Student: The target is a prephenate dehydrogenase/arogenate dehydrogenase family protein from a Patescibacteria bacterium.

Its sequence: MKTKQKTPKPLIGIIGGNGKMGMWFKKFFENLGFEILISGTRTTLTNIELAKKADIVIVSVPIQKTIEVIKEVRKNVKKDALL

The starting minibinder: DNPEEEEMRKVLDALERAAKKYSKEGRIEELGLLLARAMSLAQRVILSLAESGKEDKAIEMLREIGDAIEKYAESDNISELLNEILRIIRKFLQ

Modelled complex:
Amino acid sequence: MKTKQKTPKPLIGIIGGNGKMGMWFKKFFENLGFEILISGTRTTLTNIELAKKADIVIVSVPIQKTIEVIKEVRKNVKKDALL
Amino acid sequence: DNPEEEEMRKVLDALERAAKKYSKEGRIEELGLLLARAMSLAQRVILSLAESGKEDKAIEMLREIGDAIEKYAESDNISELLNEILRIIRKFLQ
Repeated sequence: MKTKQKTPKPLIGIIGGNGKMGMWFKKFFENLGFEILISGTRTTLTNIELAKKADIVIVSVPIQKTIEVIKEVRKNVKKDALL
Repeated sequence: DNPEEEEMRKVLDALERAAKKYSKEGRIEELGLLLARAMSLAQRVILSLAESGKEDKAIEMLREIGDAIEKYAESDNISELLNEILRIIRKFLQ
């Protein structure tokens, strides 16, 4: 019986995290002790790079772009990541 | 039905059970993780709707989720937000 005591909290990526809703998610999860990655139009981290690193990906872009971004990011999430 | 939809329904059932339990027990960190998982499931349902030719339904679902987040953001009531997100997922998954 091997023990892994405590697994670290998952890394949450927020695409569009500099928008109003994305900032709410960032603040919310950080206050609970989660580690957060942010990507958006003005970040150096791209959406694709974020998808490759995060364990959970939340898309928080304007509604008109949401489906398009989900389709793009789905191809790049980590093997066991939650999109 | 679609095997992927059946899996999503099972995941939704599990999230709803866990949400009820953690809310009753005041386990806020676990509720936070459930919210992240619920958002992930919602995105799967949205994509499934769009790929099956129901993009109008996908957009409607997105609008409802955005409204829920805006409504509950100032209250910081994670249980109410999580329950509303799960209700929306079930509405659009059936």

Tutor: All structures here, and the effects of every sequence change, are computed predictions rather than measurements.

Student: Give me a call on S40A in the binder: keep, cut, or indifferent?

Tutor: Keep; predicted binding improves. On helix 2, serine rests against target L82 and hydrogen-bonds to the L83 backbone. Alanine only grazes these and target I56, while binder R44 gains contact with L83. This greasy patch may prefer a nonpolar neighbour. The variant becomes the parent for further replacements.

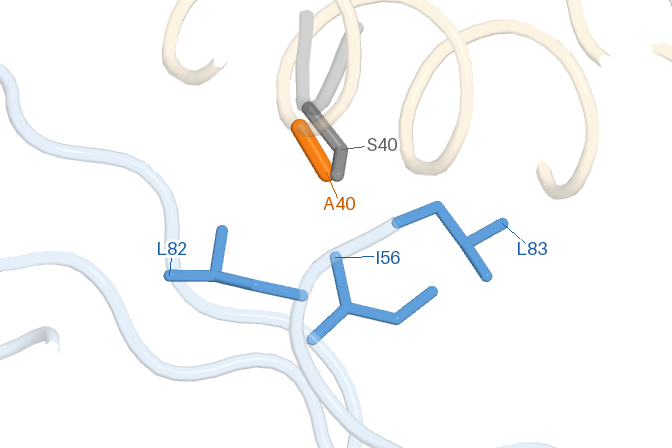
S40A beside target I56, L82 and L83, with the old side chain gray, the new one orange and target residues blue. Dashes in these pictures mark polar contacts in a single prediction; a bond that most other predictions lack is treated as absent in the text.

Student: Is the G32V variant a weaker or stronger partner for the target?

Tutor: Far weaker, the prediction suggests. The helix 2 glycine lies just within reach of target F28, F29, L32 and F34. Branched valine may crowd that surface, but the variant has no reliable pose to inspect. Glycine stays.

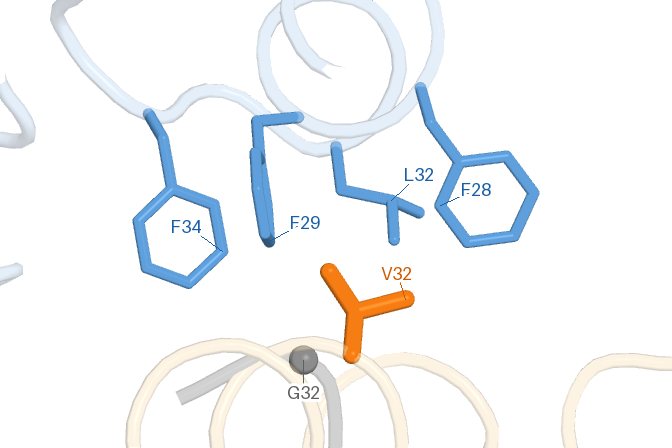
G32V with target F28, F29, L32 and F34.

Student: Would you expect D1S with I46T to loosen the binder's hold?

Tutor: No, the modelled hold tightens, and both enter the parent. Position 1, in a loop, makes no consistent target contact either way. On helix 2, isoleucine only brushes target I67 and I70, whereas threonine settles against them, and binder I59 gains contact with target I63. The smaller side chain may seat better, though neither replacement is tested alone.

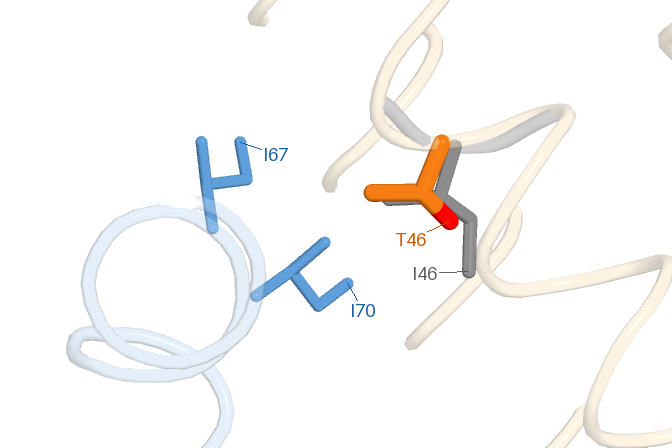
I46T with target I67 and I70.

Student: Is binding diminished in the Q43V variant?

Tutor: Yes, predicted binding is greatly diminished. From helix 2, glutamine hydrogen-bonds to the backbone of target V57 and V59 while lying against I58, V59, I70 and L82. Valine's side chain cannot make such bonds, which may be why no dependable pose emerges.

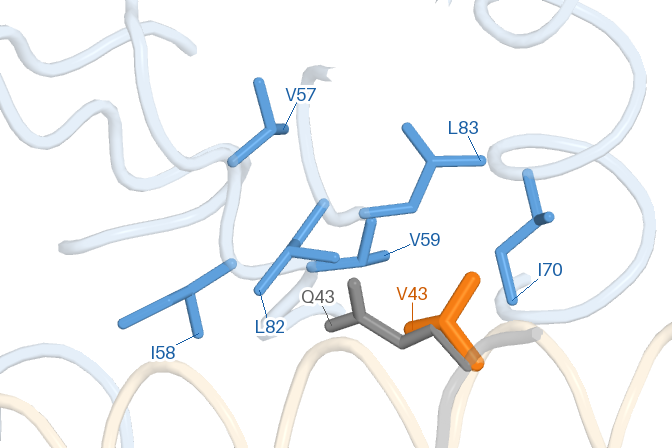
Q43V with target V57, I58, V59, I70, L82 and L83.

Student: Does E29I favour binding or disfavour it?

Tutor: Neither, by the prediction, so the parent stands. This helix 2 glutamate touches target K9 and F34, forming a salt bridge with the lysine. Isoleucine keeps the packing without the bridge, suggesting that the charge pair is dispensable.

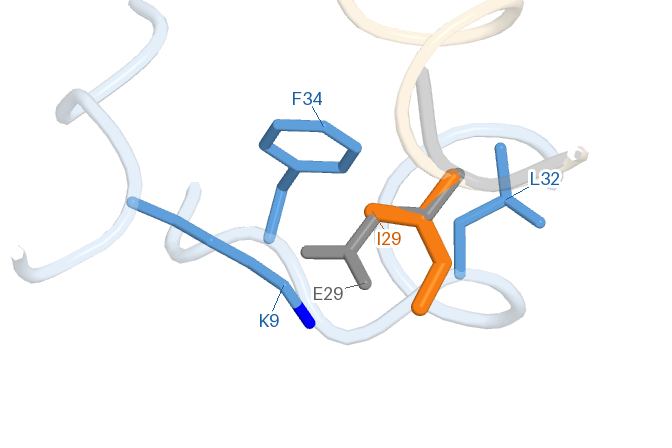
E29I with target K9, L32 and F34.

Student: What is your call on E29M: keep, cut, or indifferent?

Tutor: Indifferent; computed binding is flat. Flexible, uncharged methionine also gives up the salt bridge and still leans on target K9 and F34. Exposed salt bridges often add little because water competes for the charges, which could apply here.

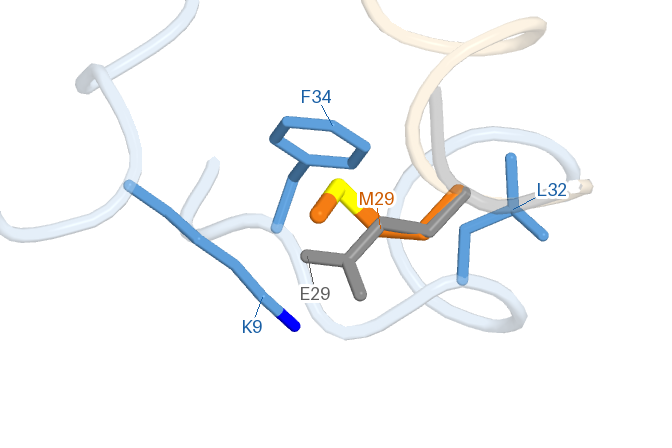
E29M with target K9, L32 and F34.

Student: Does R63Y make a weaker or stronger partner?

Tutor: Apparently neither, as modelled. On helix 3, arginine skims target I63, and tyrosine lies more fully against it. However, binder I59 loses that same residue and binder L35 loses target W24, so the changes may cancel. The parent keeps arginine.

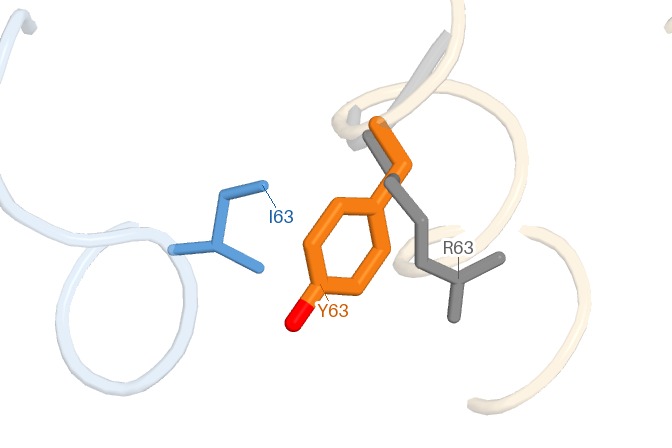
Binder R63Y beside target I63.

Student: Would you expect E51Y with I78V to loosen the hold?

Tutor: No, the predicted hold is about the same, and neither is adopted. On helix 2, position 51 trades a salt bridge with target R74 for packing against target K71. On helix 4, valine meets target F28 as isoleucine does. This looks like an even exchange, although opposing effects could be hidden within the pair.

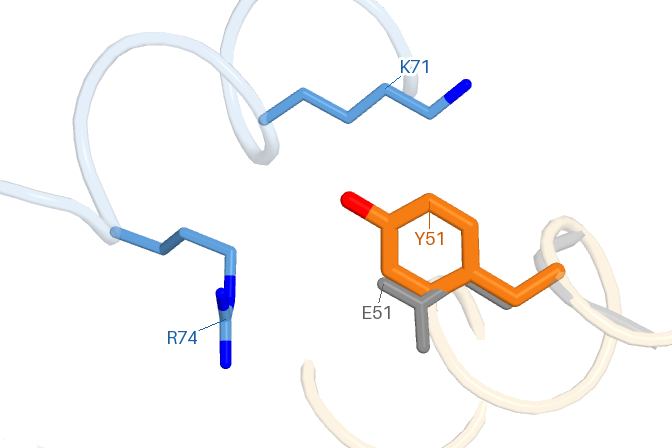
E51Y with target K71 and R74.

Student: Is binding diminished with E29A?

Tutor: No, it is essentially undiminished in the prediction. Alanine loses the salt bridge and makes only glancing contact with target K9, L32 and F34. Even the packing of a longer side chain therefore seems optional here. With nothing gained, E29 remains in the parent.

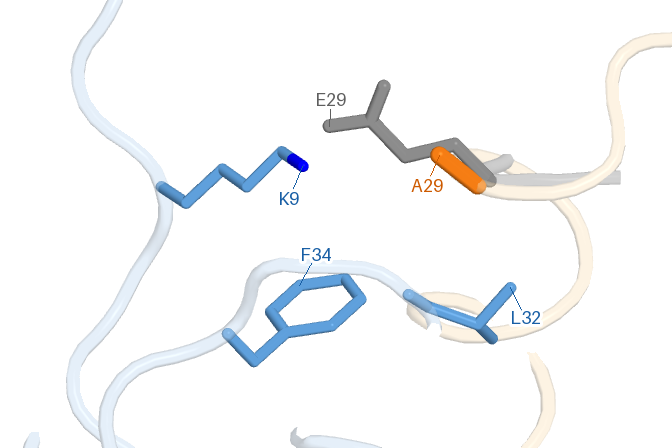
E29A with target K9, L32 and F34.

Student: Does A36M favour binding or disfavour it?

Tutor: It is predicted to disfavour it. The helix 2 alanine sits against target F29 and I56. Methionine also reaches target I12, F25 and I58, but binder L35 loses target F28 and binder Q43 loses target I58. The extra bulk probably disturbs how its neighbours fit, so alanine stays.

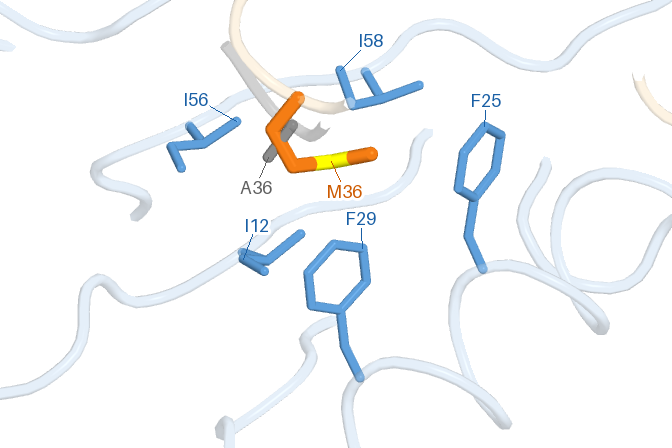
A36M with target I12, F25, F29, I56 and I58.

Student: Keep, cut, or indifferent on G32F?

Tutor: Cut; predicted binding worsens sharply. Phenylalanine presses on target F28, F29 and L32, which glycine hardly reaches. Binder L35 and R37 pick up target F25 and L82 respectively, but binder L35 and I78 both lose target F28. Taken with valine, this suggests that the helix needs to approach closely here, leaving little room for a side chain.

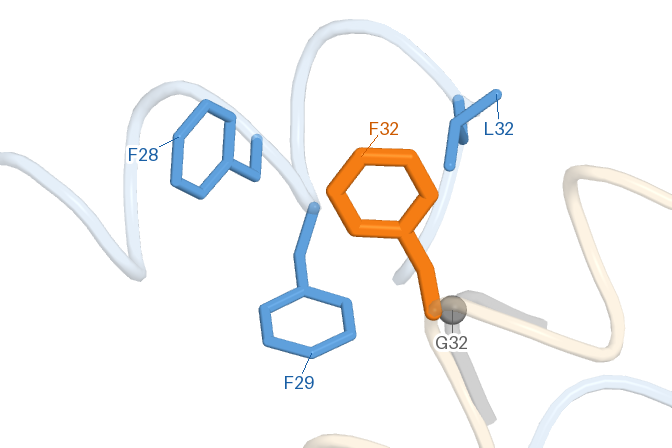
G32F with target F28, F29 and L32.

Student: Is the R63Q variant a weaker or stronger partner?

Tutor: Neither, it appears from the prediction. Glutamine makes fuller contact with target I63 than arginine does, while binder E29 slips off target F34. As with tyrosine, closer packing here brings no evident benefit, and the parent is unchanged.

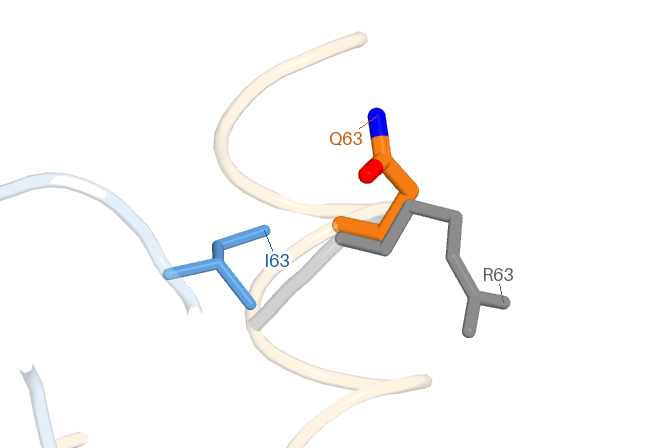
Binder R63Q beside target I63.

Student: Would R44V loosen the binder's hold?

Tutor: No, the computed hold is much the same. Arginine on helix 2 rests on target L83; valine touches both L82 and L83, while binder L35 loses target W24. The positive charge seems unnecessary, but valine offers no advantage and is not carried forward.

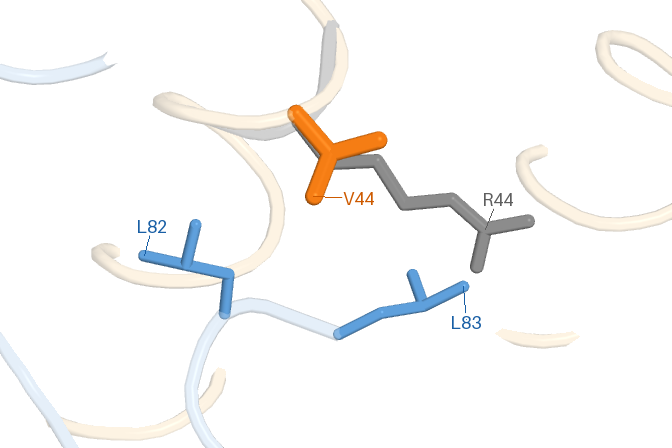
R44V with target L82 and L83.

Student: Is binding diminished in the variant with Q43Y and L81F?

Tutor: Yes, severely, according to the prediction. Tyrosine keeps the backbone hydrogen bond to target V59 but loses the one to V57. Binder T46 parts from target I67 and I70, and binder E29 stops packing against target K9. On helix 4, position 81 contacts target W24 with either side chain. Suspicion falls on tyrosine, but this pair cannot separate the effects.

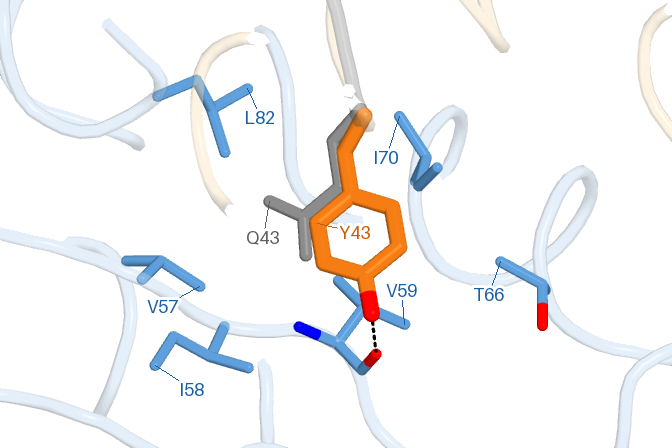
Q43Y with target V57, I58, V59, T66, I70 and L82.

Student: Does I69L favour binding or disfavour it?

Tutor: Neither, as computed. Isoleucine on helix 3 nestles against target M21, W24 and F25. Leucine retains M21 and F25 but not W24, and binder I59 loses target I63. The patch seems to tolerate a different hydrophobic shape of the same size. The parent keeps isoleucine.

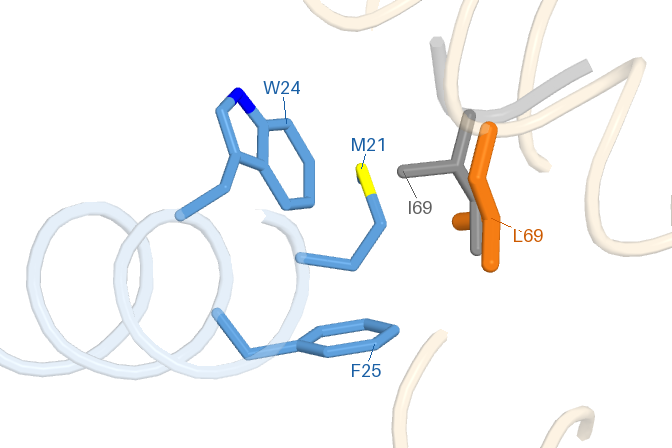
I69L with target M21, W24 and F25.

Student: Give me a call on A36L: keep, cut, or indifferent?

Tutor: Cut; modelled binding worsens. Like methionine, leucine adds target I12, F25 and I58 to alanine's contacts. Meanwhile binder L35 shifts from target F28 to F25, and binder E29 and L33 lose their packing against target K9 and P10. Both larger residues seem to gain local contact at the expense of the rest of the helix.

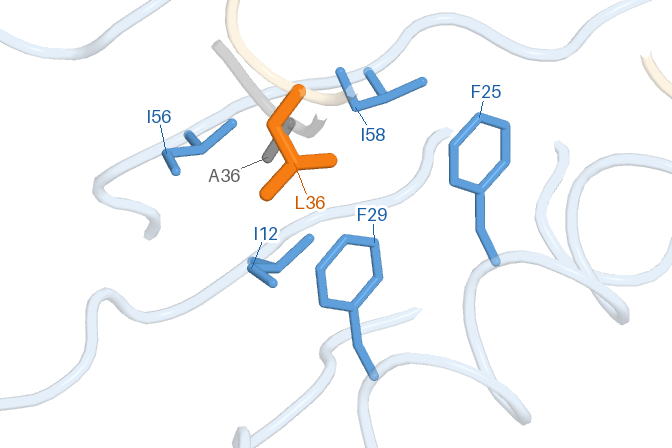
A36L with target I12, F25, F29, I56 and I58.

Student: Do L35R and Q43L together make a weaker or stronger partner?

Tutor: A far weaker one is predicted, with no trustworthy pose. In the parent, helix 2's L35 lies against target W24 and F28. Arginine would bring a charge to that aromatic surface, while leucine at 43 lacks the amide that bonds to the target backbone. Either or both could be responsible.

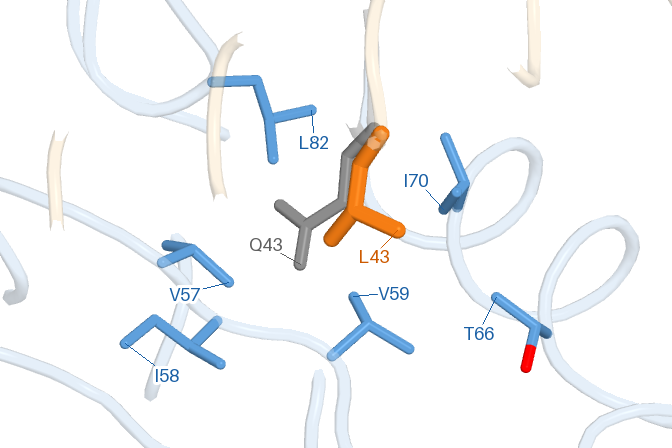
Q43L, with the variant laid onto the parent's pose, beside target V57, I58, V59, T66, I70 and L82.

Student: Would you expect Q43Y alone to loosen the hold?

Tutor: Yes, the predicted hold loosens greatly, so tyrosine does harm without L81F. Again the bond to target V59 survives and the one to V57 disappears. Binder L35 and R37 gain contacts, but binder E29, A36 and M39 lose packing against target K9, F29 and I58. Glutamine's amide can both donate and accept hydrogen bonds, and its geometry probably matches this strand in a way tyrosine's cannot.

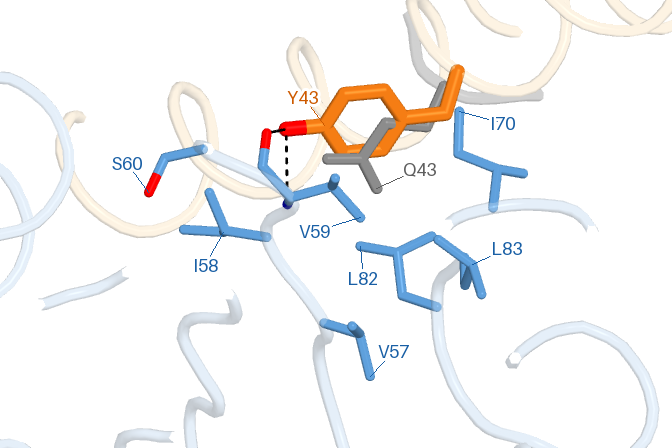
Q43Y with target V57, I58, V59, S60, I70, L82 and L83.

Student: Is binding diminished in the A40L variant?

Tutor: No; predicted binding is enhanced, and leucine is kept. The parent's alanine rests on target L82, whereas leucine spans I56, A81 and L82. Binder Q43 gives up packing against target I58 but adds a hydrogen bond to the L82 backbone, and binder L47 reaches target L83. The progression from serine through alanine to leucine suggests a hydrophobic site with room to fill.

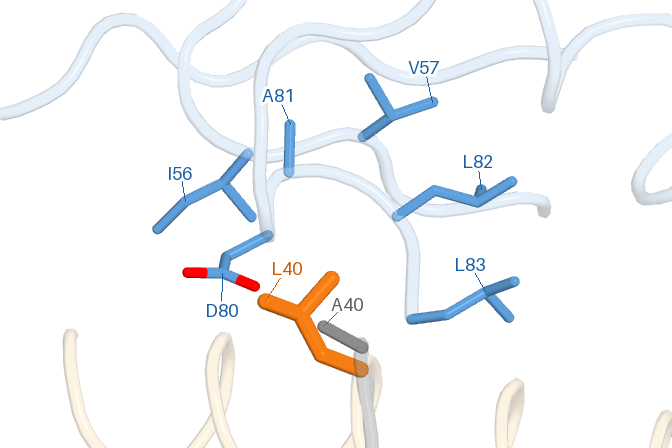
A40L with target I56, V57, D80, A81, L82 and L83.

Student: Which design comes out best overall?

Tutor: The one carrying D1S, S40L and I46T relative to the start. Its predicted binding is far better than the starting design's, and its interface is modelled with confidence.

Its sequence: SNPEEEEMRKVLDALERAAKKYSKEGRIEELGLLLARAMLLAQRVTLSLAESGKEDKAIEMLREIGDAIEKYAESDNISELLNEILRIIRKFLQ

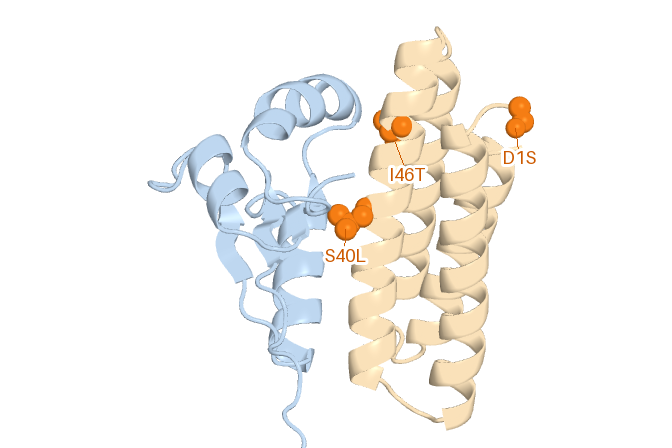
The whole final complex, with the target pale blue, the binder pale orange and side chains that differ from the start as orange spheres.

Student: What does this target want from a binder?

Tutor: The predictions favour a largely hydrophobic face centred on helix 2, with glutamine at 43 hydrogen-bonding to the backbone of target V57, V59 and L82. They favour glycine at binder position 32, alanine at 36, and a nonpolar residue at 40, where leucine is the best of those tried. Threonine suits 46, although its benefit is seen only alongside D1S.

Around these, binder L35, M39, I69, I78 and L81 cover the target's aromatic W24, F25 and F28, which argues for keeping them hydrophobic. Binder positions 29, 44 and 63 tolerate the replacements tried, and the salt bridges to target K9 and R74 look optional, the latter judged only from a paired change.

For predicted binding, avoid adding bulk at 32 or 36 and avoid replacing the glutamine at 43. A larger side chain appears to help only where the target has room for it.